The target is a monooxygenase from Chloroflexota, possibly a single domain of the protein.

Target sequence: MIAALVLFGNGDGMPQSDAVSRFETTAPNYRGRAGLHAKAYIYAEDGADLGGFYLWESREAAEAVYTDEWKAKAATLYGTPPDIRYFDVPVFIDNLSPTKEAR

Starting binder sequence: GISEEEKREIKKILYKVEDLMIMVGFNDGYSEEFHEALIKEAEEIAEKSPKAREMLEKVIKKLKELPNYEGDEAFNHLVEIKKIIDDFLKKN

Computed backbone of the complex, before any changes:
């Protein structure tokens, strides 16, 4: 499992309410997506950045989304390339999924 | 200038043009409902905002042309629309 932090600068100062509308526009691409365990859309507390925090099954699954074409279009949209950072996830604890009794 | 309220309304149009760029560039296209609603919103603001009217009429004309384009051509057409709005906001 690998985590990805993807951040875009918010130089225009888009309010969180407008950012939520944009997040919902992209959400269908991630609902039920093979290789994506979870995604949290994120908005920085100071409003300087927005983006996503992803849990991918593999680097290959992540890179199928973060293609060179995707990065180029994102850079055109936001004026700068996305900032993408990867983290290995050797230990994962999930308190949000319904716990089936030990079976 | 334009008022802060007019500027906020024009920024909302800009954000929705950028959402179309996302739909065309990253999704499998845009909904007709979203596209029509954006045109209607731009028309309403153009009617009540004389200083923005000329700019918004250019934007509306180009938005109505969007269905004639596909893929990268549609994305680039939206980039042109975004530039029109960005340039207006810098001047005002």
């Amino acid at each position: 499992m690998i985590a990805a932090l993807v951040l875009f600068g918010n130089g225009d100062g888009m309010p969180q309410s407008d950012a939520v509308s944009r997040f919902e526009t992209t959400a269908p691409n991630y609902r039920g997506r093979a290789g994506l365990h979870a995604k949290a859309y994120i908005y920085a507390e100071d409003g300087a950045d927005l983006g996503g925090f992803y849990l991918w099954e593999s680097r290959e699954a992540a890179e199928a989304v973060y293609t060179d074409e995707w990065k180029a279009k994102a850079a055109t949209l936001y004026g700068t390339p996305p900032d993408i950072r990867y983290f290995d996830v050797p230990v994962f604890i999930d308190n949000l999924s319904p716990t089936k009794e030990a079976r | 200038g334009i008022s802060e309220e007019e500027k906020r309304e024009i920024k909302k149009i800009l954000y929705k043009v950028e959402d179309l760029m996302i739909m065309v560039g990253f999704n499998d296209g845009y909904s007709e409902e979203f596209h029509e609603a954006l045109i209607k919103e731009a028309e309403e603001i153009a009617e009540k905002s004389p200083k923005a009217r000329e700019m918004l009429e250019k934007v509306i004309k180009k938005l109505k042309e969007l269905p004639n384009y596909e893929g990268d051509e549609a994305f680039n057409h939206l980039v042109e629309i975004k530039k029109i709005i960005d340039d207006f906001l810098k001047k005002n």

Every structure and outcome here is computed, so each verdict reflects a prediction about the interface and not a laboratory measurement.

Introduced into this binder, E18R is predicted to be a major setback for binding. In the starting design, E18 on helix 1 forms a salt bridge with the target's R22 and rests against its L77. The variant has no reliable modelled pose, probably because arginine replaces an attraction with a repulsion between positive charges. The starting sequence remains the working design.

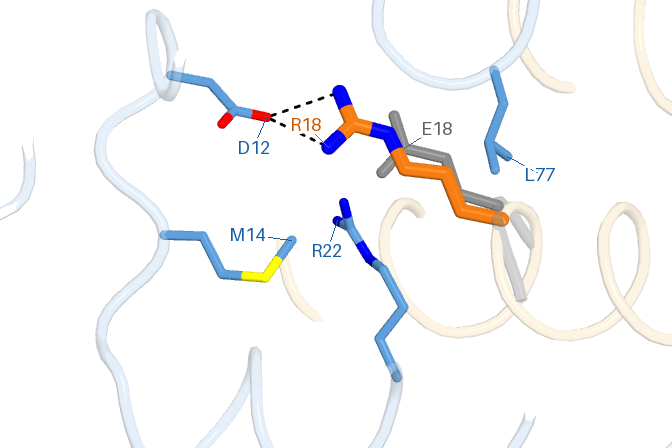
E18R is shown near target D12, M14, R22 and L77, with the old side chain in gray, the new one in orange and the target's residues in blue. Here and below, any dashes link polar atoms that lie close in one sampled model; a bond that most other predictions lack is treated as absent in the text.

Introducing K11Y and E18Q together leaves the predicted affinity about the same. Binder position 11 only grazes the target's D12, whether it holds lysine or tyrosine. Q18 gives up the salt bridge but hydrogen-bonds to target R22 and D12 and stays against L77. This suggests that a neutral polar side chain can stand in for the charge. Neither substitution is kept.

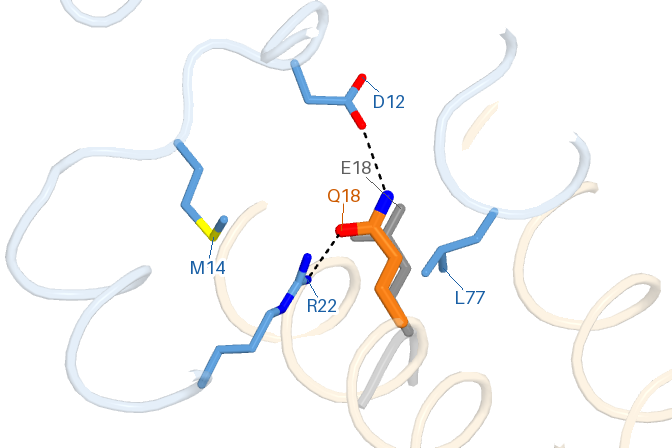
E18Q is shown with target D12, M14, R22 and L77.

Here F75E sharply lowers predicted binding. F75, on the binder's helix 4, lies against the target's K73, and the variant cannot be placed with confidence. Glutamate might seem a natural partner for lysine, but much of a lysine side chain is hydrocarbon, and the ring probably supplies nonpolar contact that a carboxylate cannot. F75 stays.

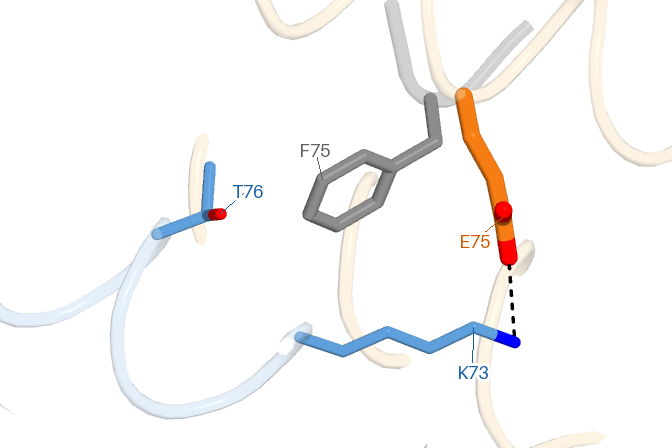
F75E is shown with target K73 and T76.

The variant carrying M21V and F26Q is predicted to bind far more weakly than the working design. On helix 1, M21 touches the target's L77, while F26 lies against its W70 and K73. No dependable pose emerges after the change. Valine shortens one nonpolar side chain and glutamine makes the other polar, so either could be responsible, and both are discarded.

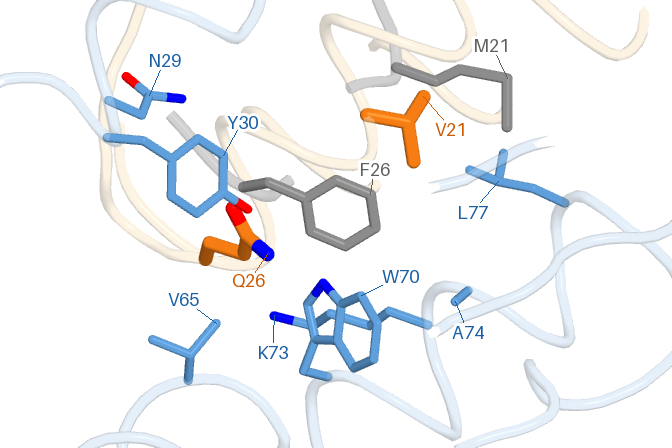
F26Q and M21V are shown with target N29, Y30, V65, W70, K73, A74 and L77.

With K11E and I22Q, the binder is expected to bind much less tightly. Binder position 11 loses its faint contact with target D12. Q22 still meets target R22, T26 and L77, as isoleucine does, and adds a hydrogen bond to Y78. That bond may not repay the cost of taking a polar amide out of water, although the new negative charge at position 11 could also contribute. The pair is dropped.

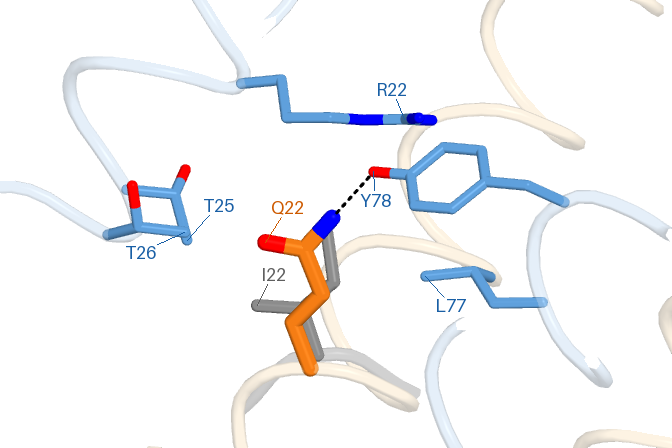
I22Q is shown with target R22, T25, T26, L77 and Y78.

Introduced together, E18L and F26M are a predicted setback for binding. The binder's L18 touches target R22 and L77 but cannot form a salt bridge. Its M26 retains the contacts with target W70 and K73, reaches A74 and makes a backbone hydrogen bond to N29. One site thus loses an interaction while the other gains some, and this step alone cannot separate their effects. The working design is unchanged.

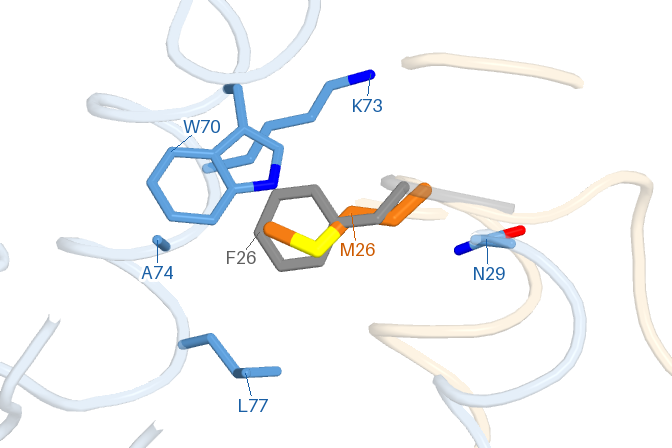
F26M is shown with target N29, W70, K73, A74 and L77.

Introducing M23I and D72R decreases the predicted affinity. Isoleucine at binder position 23 meets target T25 just as methionine does. On helix 4, D72 forms a salt bridge with target K73 while sitting near the like-charged E69, and R72 pairs with E69 instead. The new pairing looks favorable, but the lost one may matter more, or the branched isoleucine may suit helix 1 poorly. Neither substitution is carried forward.

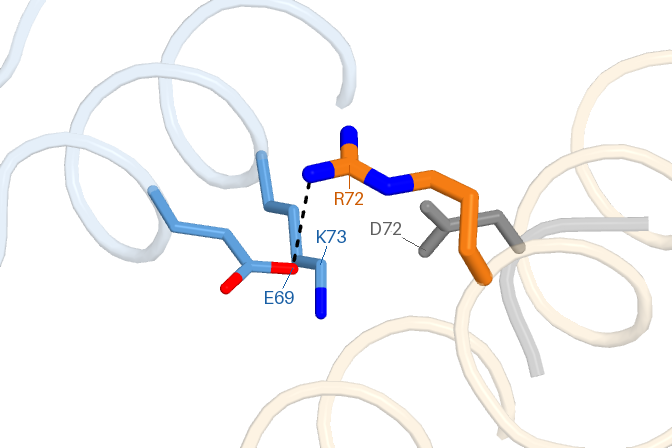
D72R is shown with target E69 and K73.

Here G25Q and F75M greatly lower predicted binding, leaving no trustworthy pose. Both original binder residues meet the target's K73, G25 through a backbone hydrogen bond and F75 through its ring. Glutamine may crowd a close approach that glycine allows, and methionine may be a poor replacement for the flat ring. The blame cannot be divided, and both are set aside.

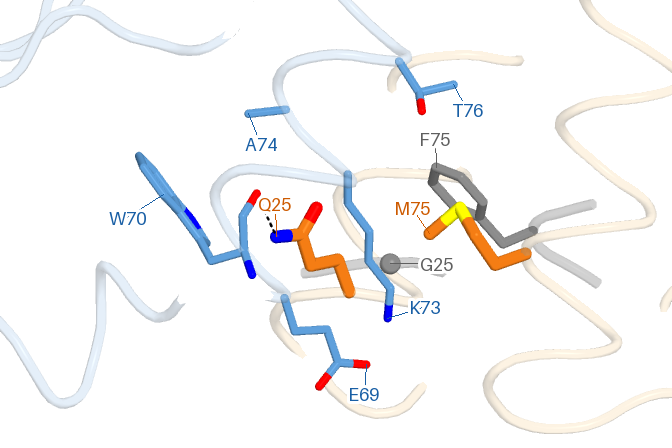
G25Q and F75M are shown with target E69, W70, K73, A74 and T76.

The variant with F75E and V79S is predicted to bind far more weakly than the working design. These helix 4 positions originally cover target K73 and T76, respectively, and making both polar leaves the complex without a convincing model. Since F75E has this effect alone, the step says little about V79S. The pair is not retained.

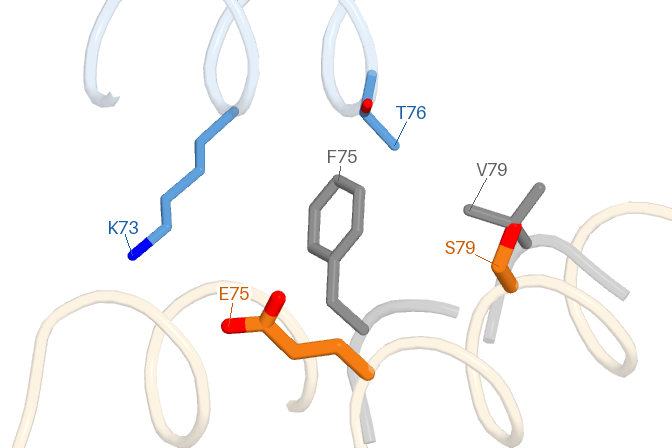
F75E and V79S are shown with target K73 and T76.

With E18I and D19Y, the binder is expected to bind much less tightly. Both original residues form salt bridges with the target's R22, and the variant has no well-defined pose. The likely cause is that neither replacement offers the arginine a negative charge, though their separate costs are unknown. The binder keeps E18 and D19.

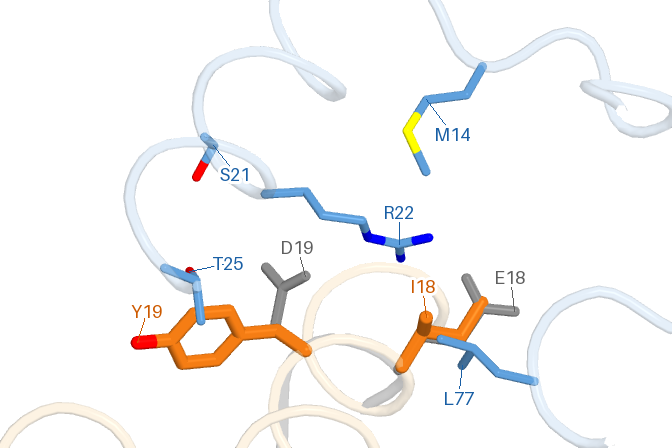
E18I and D19Y are shown with target M14, S21, R22, T25 and L77, with the variant laid onto the earlier design's pose.

Introduced into this binder, Y15F is predicted to be a neutral change. Y15, on helix 1, lies against target M14 and D18 and makes a backbone hydrogen bond to R22. F15 keeps the contacts with M14 and D18 and touches S21 and R22, without that bond. Elsewhere, the hydrogen bonds from binder G25 to target K73 and from binder N27 to target N29 disappear. The ring apparently matters more than its hydroxyl, but with nothing gained, Y15 stays.

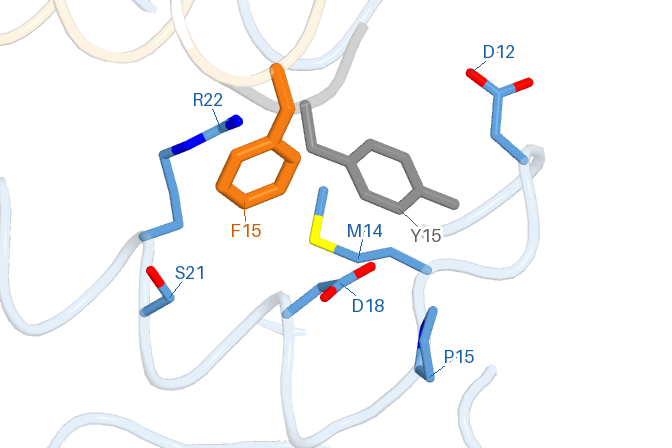
Y15F is shown with target D12, M14, P15, D18, S21 and R22.

Introducing F26M alone greatly increases the predicted affinity. Where phenylalanine touches target W70 and K73, methionine also reaches F8 and A74 and makes a backbone hydrogen bond to W70. Its flexible chain probably follows this largely nonpolar surface better than a rigid ring can.

The adjoining binder loop gains contacts too. N27 hydrogen-bonds to the backbone of target T26, and D28 forms a backbone hydrogen bond to target N29 and a salt bridge with R33, although binder G25 loses its bond to K73. In hindsight, E18L is the likely liability in the earlier pairing with F26M. The F26M variant becomes the working design.

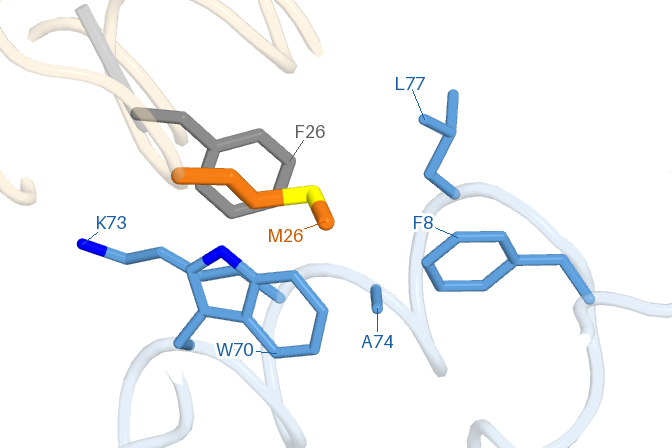
F26M is shown with target F8, W70, K73, A74 and L77.

Here D19V and M21P sharply lower predicted binding, and no credible pose remains. Valine removes the salt bridge between binder D19 and target R22. Proline replaces the methionine that touches target L77 and, lacking a backbone amide hydrogen, may also distort helix 1. Either could explain the loss, and both are rejected.

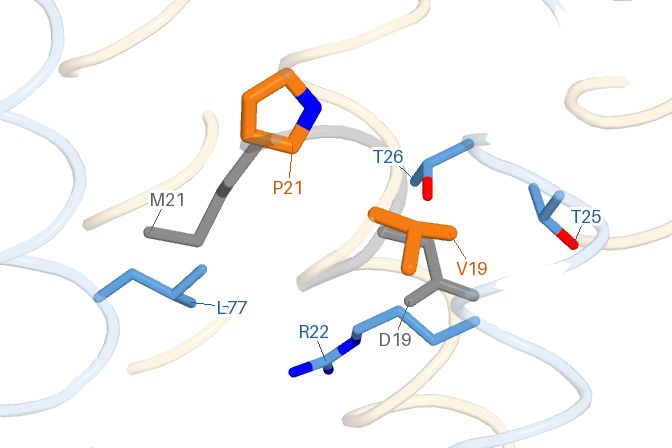
D19V and M21P are shown with target R22, T25, T26 and L77, with the variant laid onto the earlier design's pose.

The variant carrying M23L and D86Q is predicted to bind more strongly than the working design. The binder's L23 keeps the contact with target T25, and Q86 on helix 4 brushes target D12, whereas aspartate has no steady contact. Binder K82 gains a hydrogen bond to the backbone of target L77, while binder D28 loses its bond to N29. Leucine suits a helix well, and removing a negative charge near the target's D12 may help, but neither substitution can be credited alone. Both enter the working design.

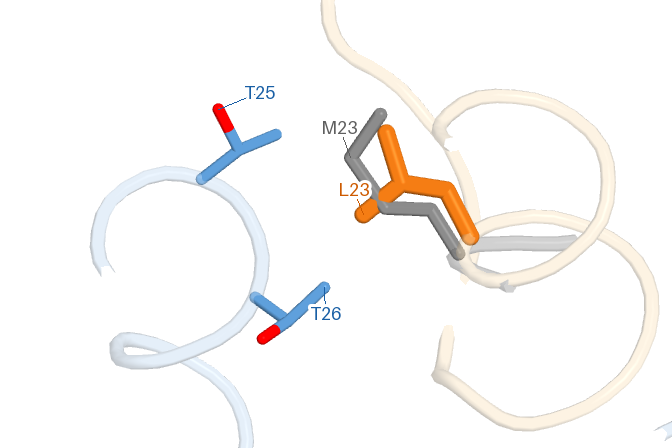
M23L is shown with target T25 and T26.

With F75E in this new background, the binder is expected to bind much less tightly. F75 now rests against both K73 and T76 of the target, and glutamate again leaves the pose uncertain. The gains elsewhere evidently do not make up for the loss of this nonpolar contact, so F75 is retained.

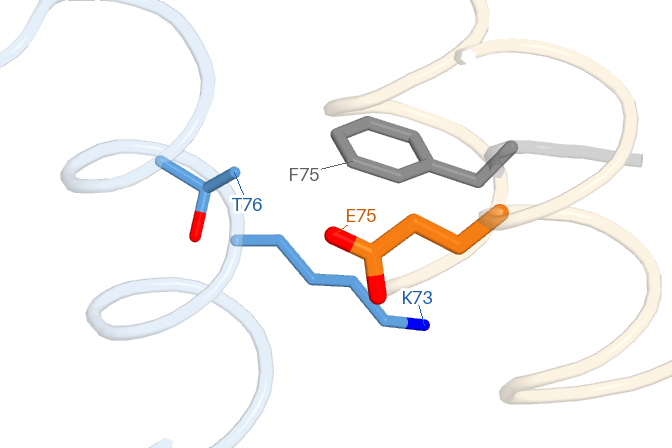
F75E is shown with target K73 and T76.

Introduced together, E18Y and N27V are predicted to be a major setback for binding. The binder's Y18 touches target L77 and hydrogen-bonds to D12, relieving a like-charge contact there, but it no longer engages R22. In the binder's loop, V27 meets target N29 as asparagine does. The hydrogen bonds from binder Y15 to target R22 and from binder K82 to target L77 also vanish. Losing a polar partner for R22 fits the other results at position 18, though N27V may share the cost. Neither is kept.

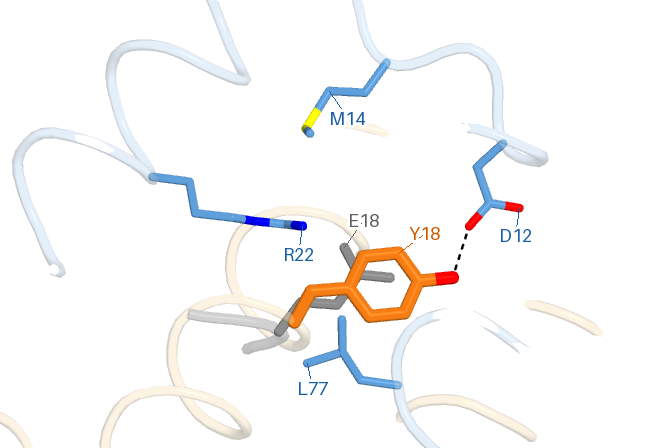
E18Y is shown with target D12, M14, R22 and L77.

Introducing K12M greatly decreases the predicted affinity. In the working design, this helix 1 lysine only skims the target's D18, and methionine does the same. Binder D19 gains contact with target T25, while binder Y15 loses contact with target P15. These small shifts do not explain so large a drop. K12 forms a salt bridge with target D18 in the starting model, so its charge may still matter, and it stays.

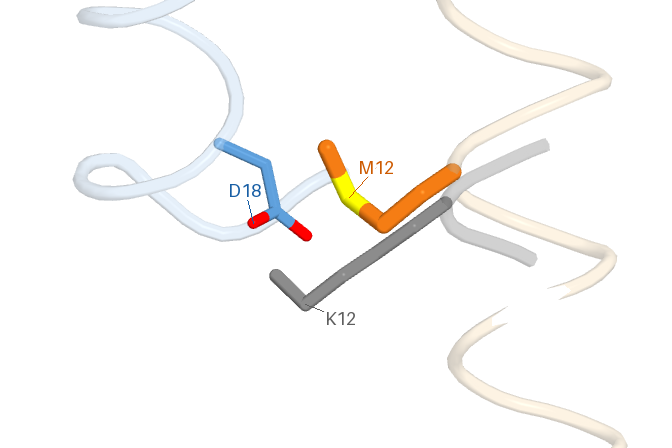
K12M is shown with target D18.

Here F34Y keeps predicted binding about steady. Either ring, projecting from the binder's helix 2, lies against target T25, and the added hydroxyl finds no partner on the target. The backbone hydrogen bond from binder Y15 to target R22 is lost at little apparent cost. The working design keeps F34.

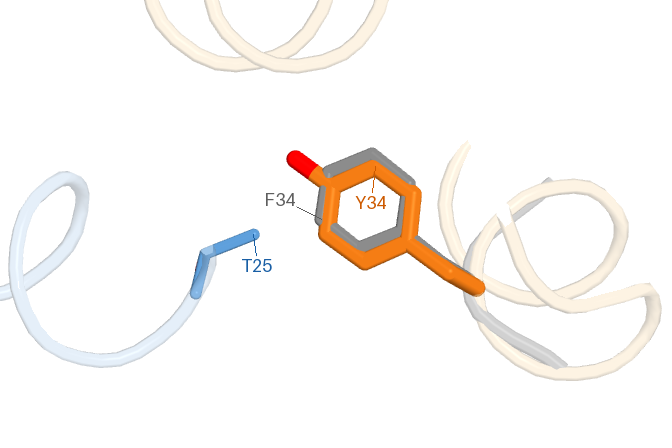
F34Y is shown with target T25.

The Y15W variant is predicted to bind more weakly than the working design. Tryptophan preserves the contacts with target M14, P15 and D18 and the backbone hydrogen bond to R22, so the contacts alone do not account for the decline. Given that phenylalanine is tolerated, the larger ring system may simply fit less well. The substitution is not kept.

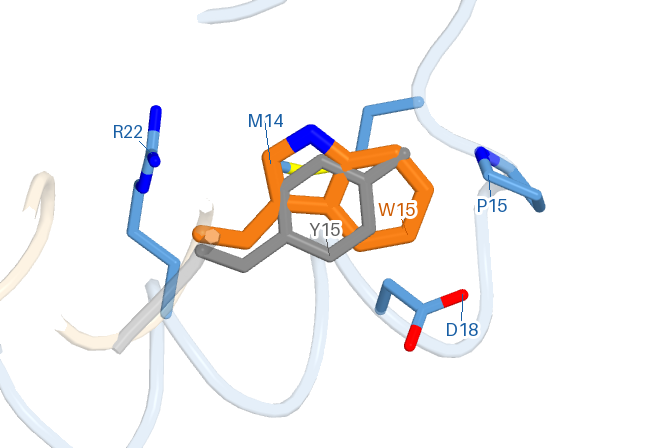
Y15W is shown with target M14, P15, D18 and R22.

The best design overall carries M23L, F26M and D86Q. It is predicted to bind much more strongly than the starting design, and its interface is modelled with confidence.

Final binder sequence: GISEEEKREIKKILYKVEDLMILVGMNDGYSEEFHEALIKEAEEIAEKSPKAREMLEKVIKKLKELPNYEGDEAFNHLVEIKKIIQDFLKKN

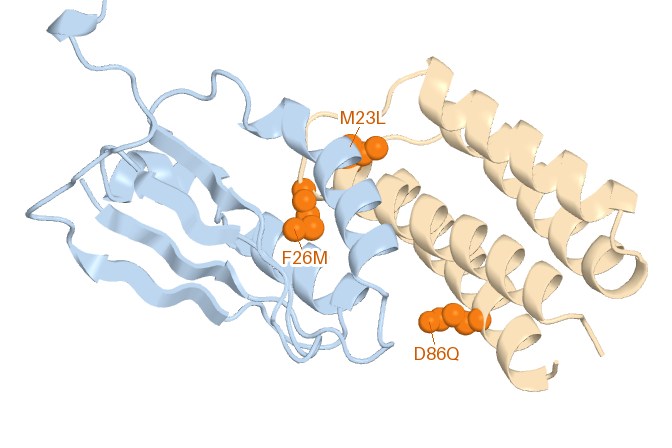
The final complex is shown with the target in pale blue, the binder in pale orange and the side chains that differ from the start as orange spheres.

Against this target, the predictions favor nonpolar contact along its helices combined with polar partners for its R22. The clearest gain comes from methionine at binder position 26, which reaches target F8, W70, K73 and A74. Phenylalanine is favored at position 75, against target K73 and T76. Binder M21 and I22 cover target L77, and L23 and a phenylalanine or tyrosine at position 34 meet target T25, though the evidence for positions 21 to 23 comes only from paired substitutions.

For target R22, the favored partners are glutamate at binder position 18, with glutamine apparently tolerated, and aspartate at position 19. Position 15 suits tyrosine or phenylalanine, and position 12 favors lysine over methionine. The best model also pairs binder D28 with target R33, binder D72 with target K73, and binder K82 with the backbone of target L77, while Q86 is favored in combination with L23.

The predictions argue against arginine at binder position 18, glutamate at 75, methionine at 12 and tryptophan at 15. Less directly, they discourage nonpolar or aromatic replacements at 18 and 19, polar residues at 22 and 26, and proline within helix 1. A new hydrogen bond or salt bridge is not enough to improve predicted binding if it displaces a contact that already suits the target.